The starting design is a 90-residue minibinder that rests its second and third helices against the transcriptional regulator MraZ from Veillonella. All structures and binding effects here are computed rather than measured, and may be mistaken.

Target sequence: MMFMGEYSHTIDTKGRLIIPAKLREQLGDSCIMTKSLDNCLAIYTYEVFEAKATQLAAQSNGKASVRGLKRSIFANANELEFDKQGRILVPATLRNYAFLKKEAVVIGAGDHVEIWSREHWDAYSADMDANMEALTENMEGLIF

Starting binder: NPADQLAEPALKRFLDALAQIREKHKDKGSSGAWAKDLSAALKAFQKVEAQAKQVEKNLPPRERRQARRGRRRRLREGFRNFMRVIAFLN

Modelled complex:
């Protein structure tokens, strides 16, 4: 299953955000939203989240960085439900983490979906575009 | 309906496997061992749910809606119990 594309939507006053129908169909009726790296939110199917959660939970708690990541991911994991209009509720804590105000960008990111603020996504994308060649330099066999 | 008849026993086996994993590793010395057991249980459950989803597609509209609700319930119950075991072992 491959999630692809970039979609612009707004968050309403209650914190609801439309997830594009194509991505909703792929996510199905059962998905999880939590924090992700780079101050965005990630939406996983149960299947994908369960696999990633098993890998993360198996890491030793001896390092503070590992404990911090576990807490950030697990404590902020929320089961999602789509309303009849295809909207999800993004809790205030997660909106604050992702700097979500009014304008959001929903992207397909391979095995999951991500939610970014419009401003943060534009800045992130511009930086990635400017450094594209350097980012791929050490990726043996990668051809686009 | 046939999708539920296929997948309900798989949920029961999955929940039983979770209980066994929790008991086997309750005095754990290595997190790696329970991760393998957990991954195997997940794969077994997910495989039957995928088969049940294919059966669901061939059902009449009323039964298909019923089977979809059953699948949603099973996936949610499985997930919540999975997370409880993760929290216990971690």
């Amino acid at each position: 299953m491959m999630f692809m594309g970039e979609y612009s939507h707004t968050i309403d006053t209650k914190g609801r955000l439309i997830i594009p129908a194509k991505l909703r169909e792929q996510l199905g009726d059962s998905c999880i939203m939590t924090k992700s790296l780079d101050n965005c939110l990630a939406i996983y199917t149960y299947e994908v989240f369960e696999a990633k959660a098993t890998q993360l939970a198996a890491q030793s708690n001896g390092k503070a960085s590992v404990r911090g990541l576990k807490r950030s991911i697990f404590a902020n994991a929320n089961e999602l439900e789509f309303d009849k209009q295809g909207r999800i509720l993004v809790p205030a804590t997660l909106r604050n983490y992702a700097f979500l105000k009014k304008e959001a960008v929903v992207i397909g990111a391979g095995d999951h979906v991500e939610i970014w603020s419009r401003e943060h996504w534009d800045a992130y994308s511009a930086d990635m575009d400017a450094n594209m060649e350097a980012l791929t330099e050490n990726m043996e066999g990668l051809i686009f | 309906n046939p999708a539920d008849q296929l997948a309900e026993p798989a949920l029961k086996r999955f929940l039983d496997a979770l209980a066994q994993i929790r008991e086997k590793h309750k005095d754990k010395g290595s997190s790696g061992a329970w991760a393998k057991d957990l991954s195997a249980a997940l794969k077994a459950f997910q495989k039957v749910e995928a088969q049940a989803k294919q059966v669901e597609k061939n059902l009449p509209p009323r039964e298909r809606r019923q089977a979809r609700r059953g699948r949603r319930r099973r996936l949610r119950e499985g997930f919540r119990n999975f997370m409880r075991v993760i929290a216990f072992l971690n």

On the binder's second helix, Trp34, Leu38, Leu42 and Gln46 follow a target helix from Ala58 back to Glu47. The binder's third helix supplies the nonpolar Leu75, Phe79, Phe82, Met83 and Ile86, while its Arg72, Arg76 and Arg80 face acidic target loops. Each mutant is compared with the baseline, the best design so far.

Q: Suppose Ile86Val is introduced into the binder. What happens to its binding?

A: It probably weakens. Ile86 lies against the target's Ala57 and Phe74, whereas valine, one carbon smaller, reaches only Phe74. That extra reach appears to matter.

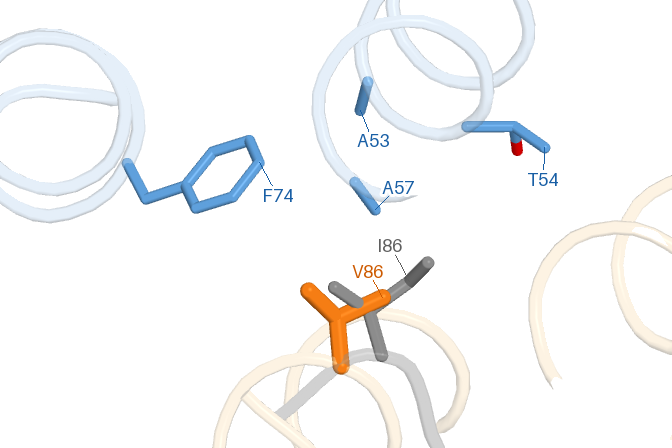
Ile86Val beside target Ala57 and Phe74, with the old side chain gray, the new one orange and target residues blue. Each close-up shows one of several predicted models, with close polar atoms joined by dashes; the discussion ignores those that don't recur across predictions.

Q: Is the Phe82Gly mutant a stronger or weaker binder than the baseline?

A: Much weaker, by prediction. The ring covers target Glu50 and Ala53, and without it the binder cannot be placed reliably. Glycine removes that packing surface and may also loosen the third helix.

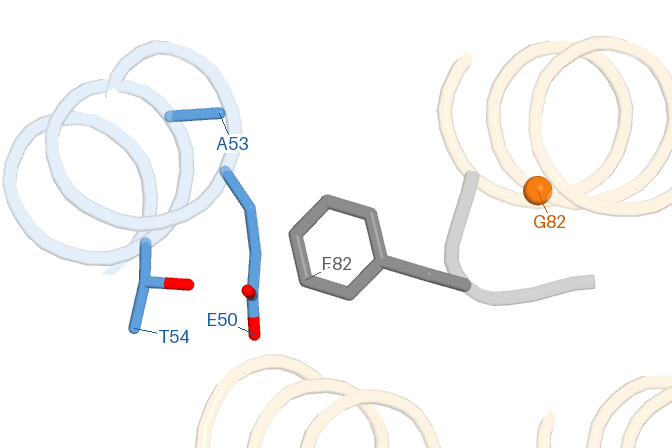
Phe82Gly with target Glu50, Ala53 and Thr54.

Q: How does binding shift if the binder takes on Met83Val?

A: It likely weakens sharply. Met83 rests on target Phe49, and the mutant has no dependable modelled complex. Short, branched valine may fail to reach the ring, and it suits a helix less well.

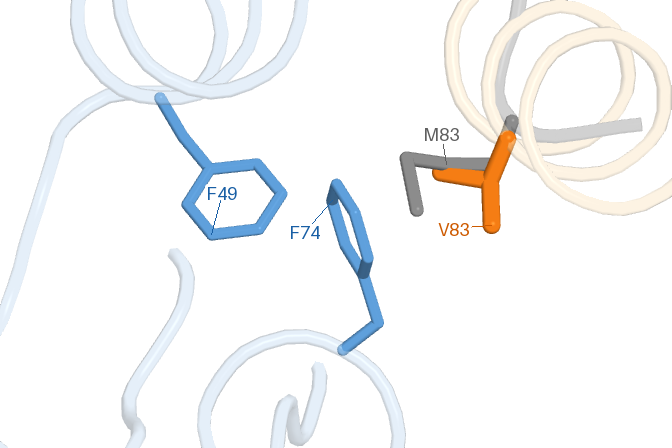
Met83Val near target Phe49 and Phe74.

Q: What is the predicted outcome of Arg76Phe for complex formation?

A: Complex formation is predicted to be strongly disfavoured. Arg76 forms salt bridges with target Glu79 and Glu81, which an uncharged ring cannot do. The mutant's placement is uncertain, but lost charge pairing is a plausible cause.

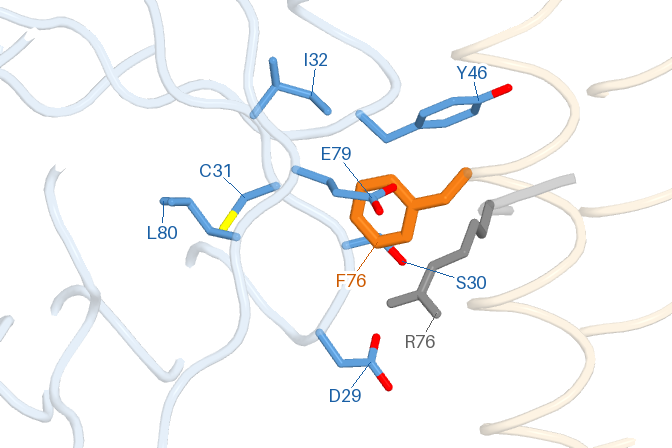
Arg76Phe among target residues including Asp29, Tyr46 and Glu79.

Q: Does the Leu38Lys mutant gain or lose affinity?

A: It is predicted to lose a great deal. Leu38, on the second helix, sits against target Thr54. No trustworthy arrangement emerges with lysine, perhaps because its charge is costly to shield from water.

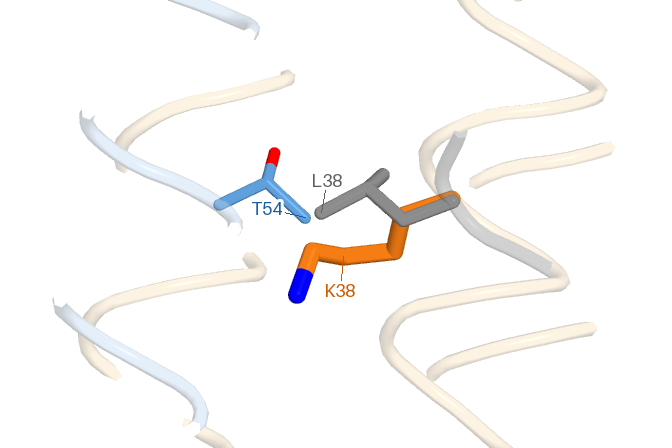
Leu38Lys by target Thr54, with the mutant laid onto the baseline's pose.

Q: In short, what is the expected effect of Asn90Tyr?

A: It is expected to diminish binding greatly. The binder's terminal Asn90 touches target Ala57 and Lys70, hydrogen bonding to Lys70 and, through its backbone, to Asn61. Tyrosine keeps only the packing against Lys70. Binder Ala35 gains contact with target Ala58, but Trp34, Arg76 and Ile86 lose the target's Ala58, Glu79 and Ala57 respectively, suggesting that the bulky ring disturbs the wider fit.

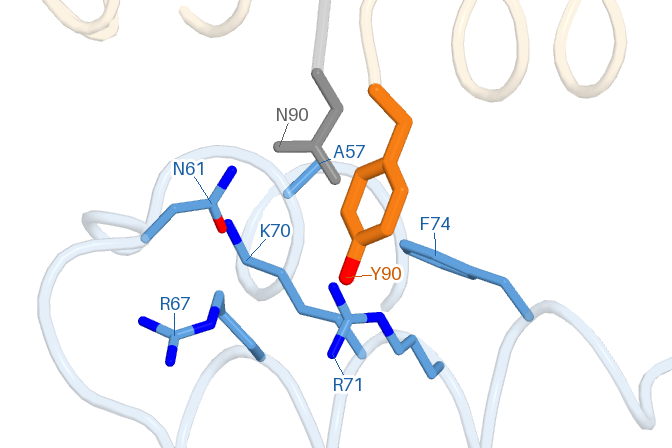
Asn90Tyr with target Ala57, Asn61 and Lys70.

Q: Suppose the binder carries Met83Phe. What happens to binding?

A: It probably weakens severely, and no clear docking geometry results. Since both valine and phenylalanine fare badly, the space beside target Phe49 seems to need methionine's slender, flexible shape as well as its nonpolar character.

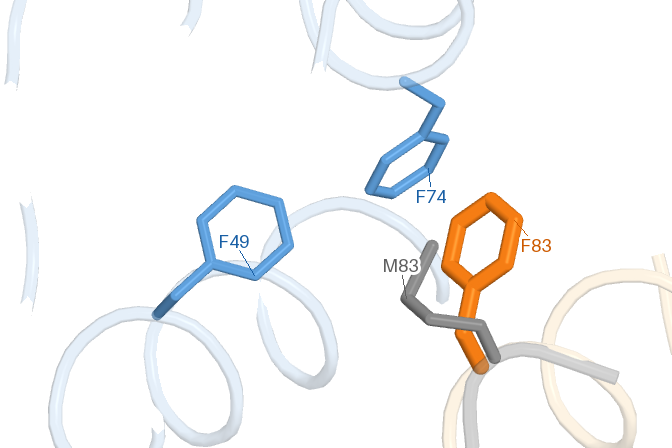
Met83Phe laid onto the baseline's pose, near target Phe49 and Phe74.

Q: Does Phe82Val make a stronger or weaker binder?

A: Weaker, as modelled. Valine only grazes target Glu50 and leaves Ala53, while binder Ile86 and Asn90 lose their packing against target Ala57 and Lys70 respectively. The penalty is milder than with glycine, consistent with side-chain bulk being useful here.

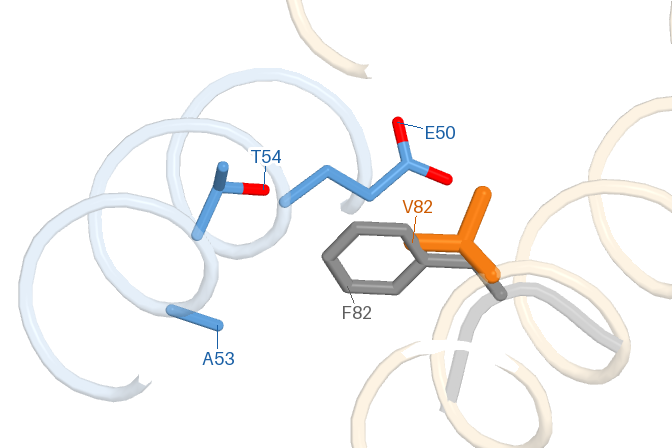
Phe82Val beside target Glu50, Ala53 and Thr54.

Q: How does binding shift with Ser30Pro in the binder?

A: It probably strengthens. This loop serine has no lasting target contact, but proline settles against target Ala58, and binder Asn90 gains a hydrogen bond to the backbone of target Ala57. Proline may both add nonpolar surface and steady the loop. This mutant becomes the baseline.

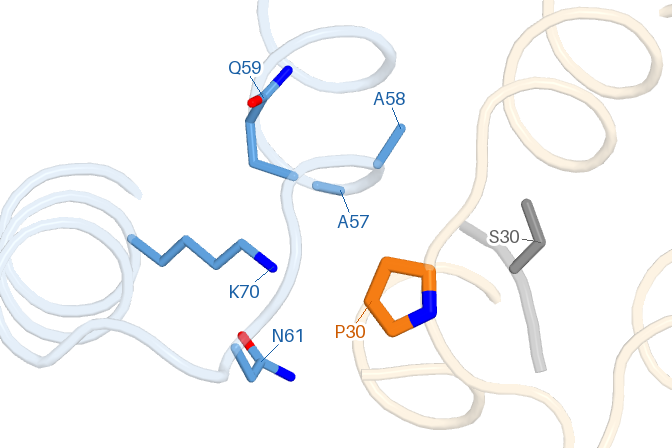
Ser30Pro near target Ala57 and Ala58, with the old binder laid onto the new pose.

Q: What outcome is predicted for complex formation with Arg72Leu?

A: It is predicted to be heavily disfavoured. In the current baseline, Arg72 both touches target Asp29 and forms a salt bridge with it. Leucine keeps only the touch, which points to charge as the useful feature. Binder Pro30 also parts from target Ala58, and binder Leu75 from target Ser30.

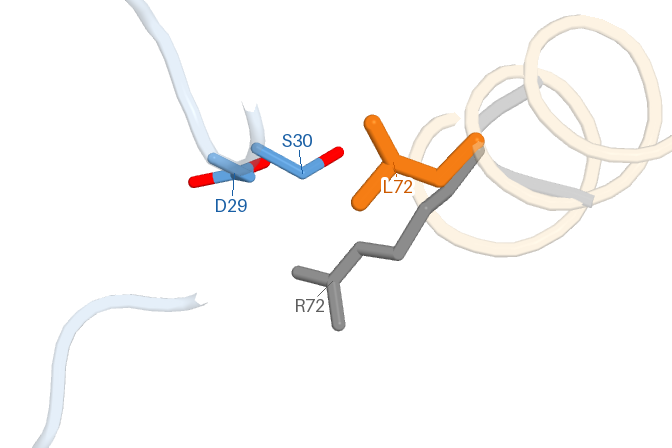
Arg72Leu facing target Asp29 and Ser30.

Q: Does Trp34Met gain or lose affinity relative to the baseline?

A: It gains predicted affinity. Tryptophan spans target Ala57 and Ala58, while methionine meets only Ala57, and binder Leu75 loses target Ser30. The contacts do not explain the gain, though a flexible chain may fit this spot more easily. Met34 joins Pro30 in the baseline.

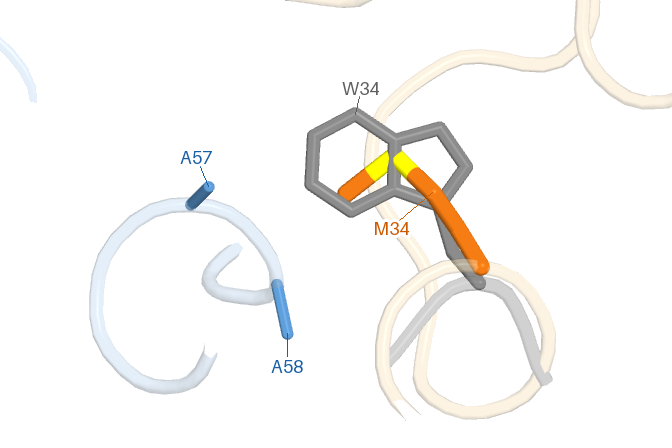
Trp34Met beside target Ala57 and Ala58.

Q: Briefly, what is Phe79His expected to do to binding?

A: It is expected to have little effect. Phe79 nestles among target Ile32, Tyr46, Phe49, Glu50 and Glu79. Histidine gives up Ile32 and trades packing against Glu50 for a hydrogen bond, while binder Leu75 moves from target Tyr46 to Ser30. The new bond may offset the lost packing. The baseline keeps Phe79.

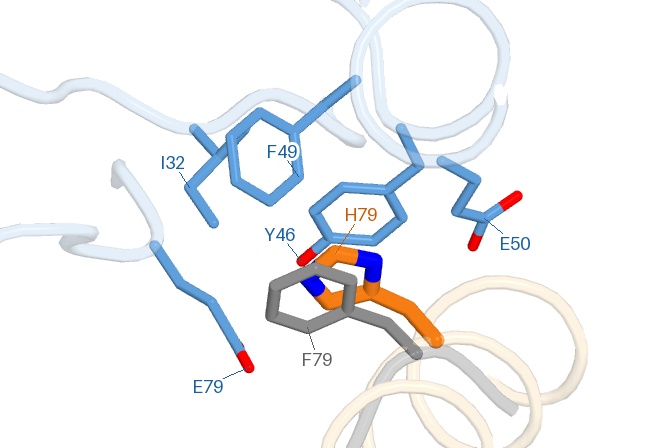
Phe79His amid target Ile32, Tyr46, Phe49, Glu50 and Glu79.

Q: Suppose Pro30Tyr is introduced. What happens to binding?

A: It probably weakens greatly. Tyrosine lies on target Ala57 instead of Ala58, which binder Ala35 now touches. Binder Leu38 loses target Thr54, and both Ile86's packing and Asn90's hydrogen bond to target Ala57 disappear. The large ring seems to unseat contacts that compact proline permits.

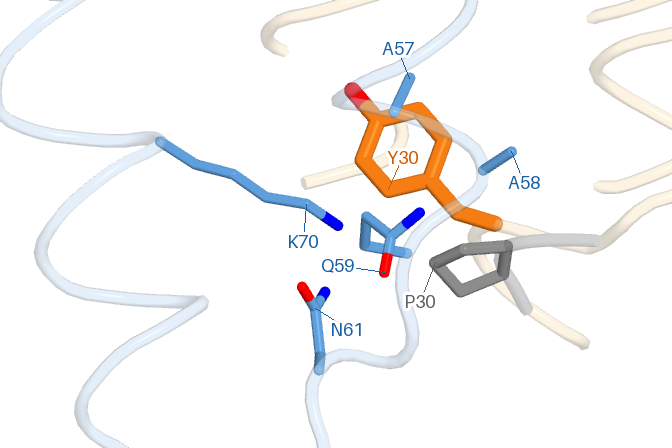
Pro30Tyr near target Ala57, Ala58 and Gln59.

Q: Is the Arg71Tyr mutant stronger or weaker than the baseline?

A: Far weaker in the prediction, with no reliable bound position. Arg71, on the third helix, makes no persistent target contact, so direct contacts cannot explain this. It might support the binder's fold or add general attraction to the acidic surface nearby.

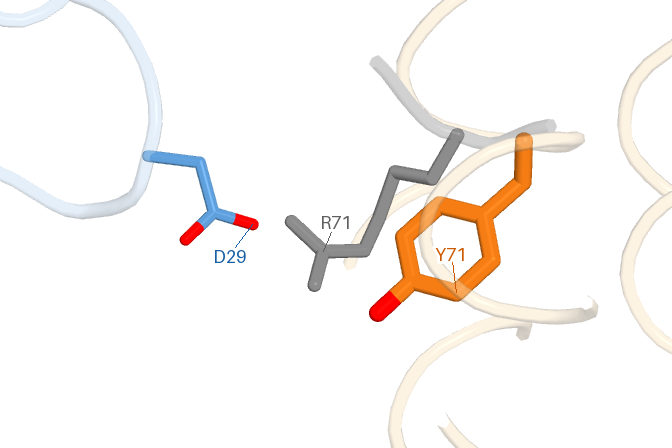
Arg71Tyr laid onto the baseline's pose, with target Asp29.

Q: How does binding shift if the binder takes on Ile86Tyr?

A: It likely falls steeply. Isoleucine fits against target Ala57 and Phe74, but the mutant finds no convincing fit. Tyrosine may be too large or polar for a site where valine seems too small.

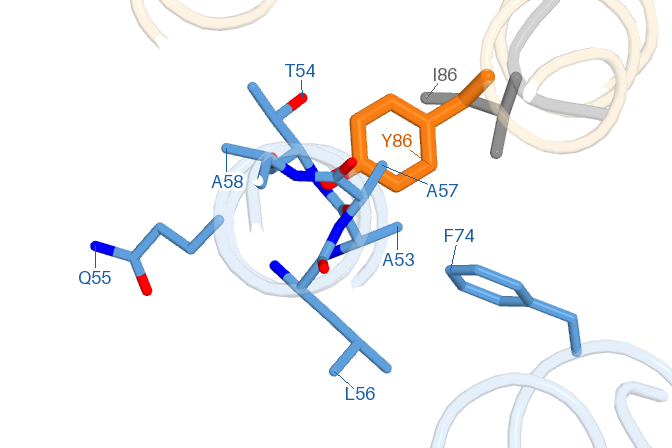
Ile86Tyr laid onto the baseline's pose, near target Ala53, Ala57 and Phe74.

Q: What is the predicted outcome of Arg80Gln for complex formation?

A: It is predicted to be about unaffected. Arginine's packing and salt bridge with target Glu79 give way to a hydrogen bond with the same residue, so a neutral polar partner apparently suffices. Arg80 stays in the baseline.

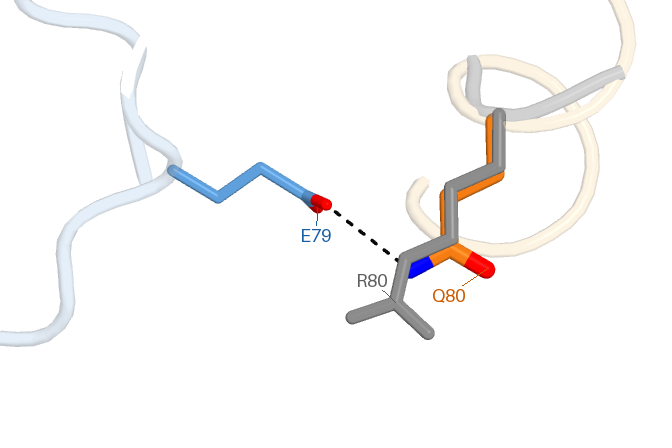
Arg80Gln facing target Glu79.

Q: Does the Leu42Asn mutant gain or lose affinity?

A: It loses computed affinity. Both side chains lean on target Glu50, so the contacts leave the loss unexplained. Leucine may cover the glutamate's carbon chain better, and it favours a helix more than asparagine does.

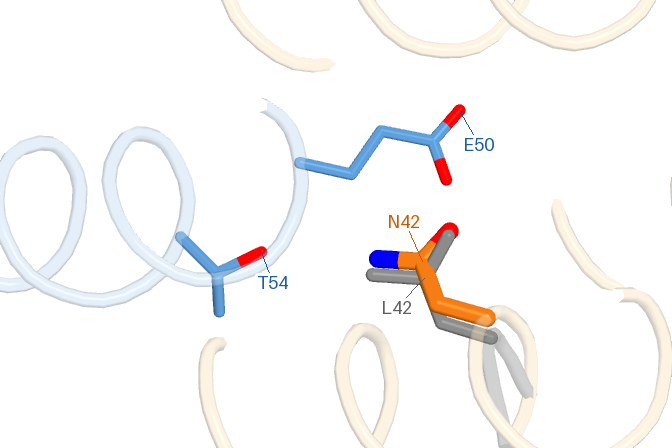
Leu42Asn with target Glu50 and Thr54.

Q: In brief, what effect is expected from Phe79Lys?

A: It is expected to diminish binding sharply, and the mutant's position on the target is unresolved. Phenylalanine and histidine both set a flat ring against target Tyr46 and Phe49. A flexible, charged chain probably cannot substitute, despite the nearby glutamates.

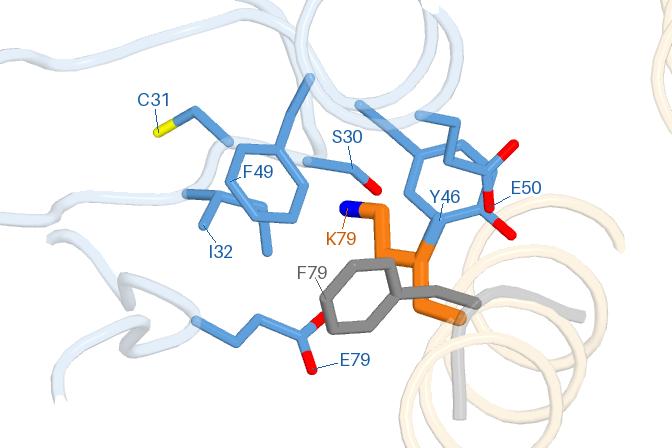
Phe79Lys among target Ile32, Tyr46, Phe49, Glu50 and Glu79.

Q: Suppose Gln46Tyr is introduced into the binder. What happens to binding?

A: It likely improves. Glutamine touches target Glu47 and hydrogen bonds to Glu50. Tyrosine does both and also lies against Glu50, while binder Leu75 regains target Ser30. The ring seems to add surface without sacrificing the polar bond, and the mutation is carried forward.

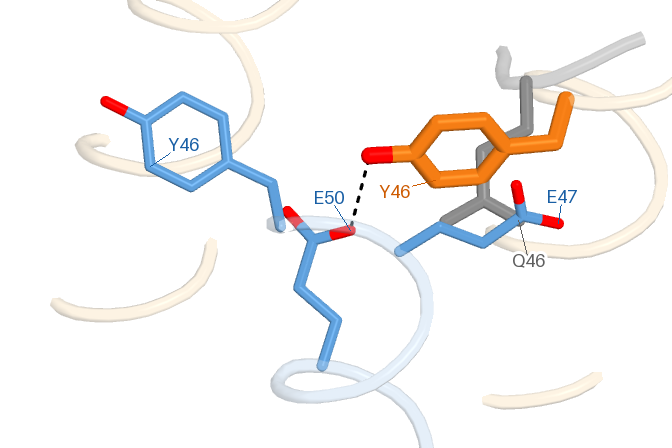
Binder Gln46Tyr beside the target's Tyr46, Glu47 and Glu50.

The best design overall combines Ser30Pro, Trp34Met and Gln46Tyr. It is predicted to bind far better than the starting design, and its interface is modelled with confidence.

Final binder: NPADQLAEPALKRFLDALAQIREKHKDKGPSGAMAKDLSAALKAFYKVEAQAKQVEKNLPPRERRQARRGRRRRLREGFRNFMRVIAFLN

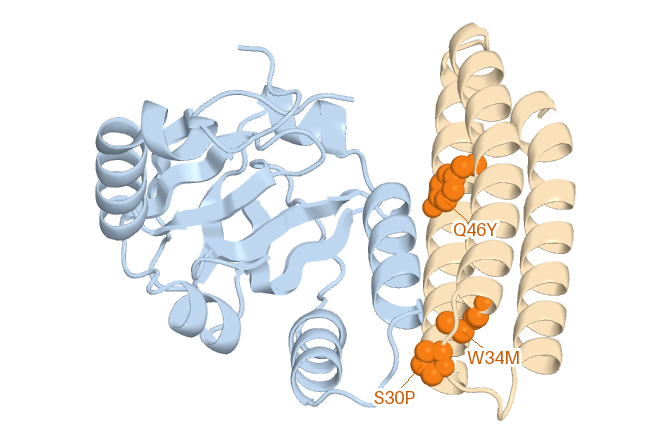
The final complex, with the target pale blue, the binder pale orange and side chains that differ from the start as orange spheres.

Against this target, the predictions favour a closely fitted nonpolar core on the binder's third helix: a ring at 79 (phenylalanine, with histidine about equal), bulky phenylalanine at 82, flexible methionine at 83 and isoleucine at 86. Beside that core, they favour arginines at 72 and 76 facing the target's acidic loops, and keeping Arg71 despite its lack of steady contact. Position 80 tolerates neutral glutamine.

Elsewhere on the binder, they favour compact proline at 30, methionine at 34, leucines at 38 and 42, a tyrosine at 46 that both packs and hydrogen bonds, and a small hydrogen-bonding asparagine at 90. They argue against shrinking the side chains at 82, 83 or 86, placing large rings at 30, 83, 86 or 90, putting lysine at 38 or 79 or asparagine at 42, and exchanging the arginines at 71, 72 or 76 for nonpolar or aromatic residues.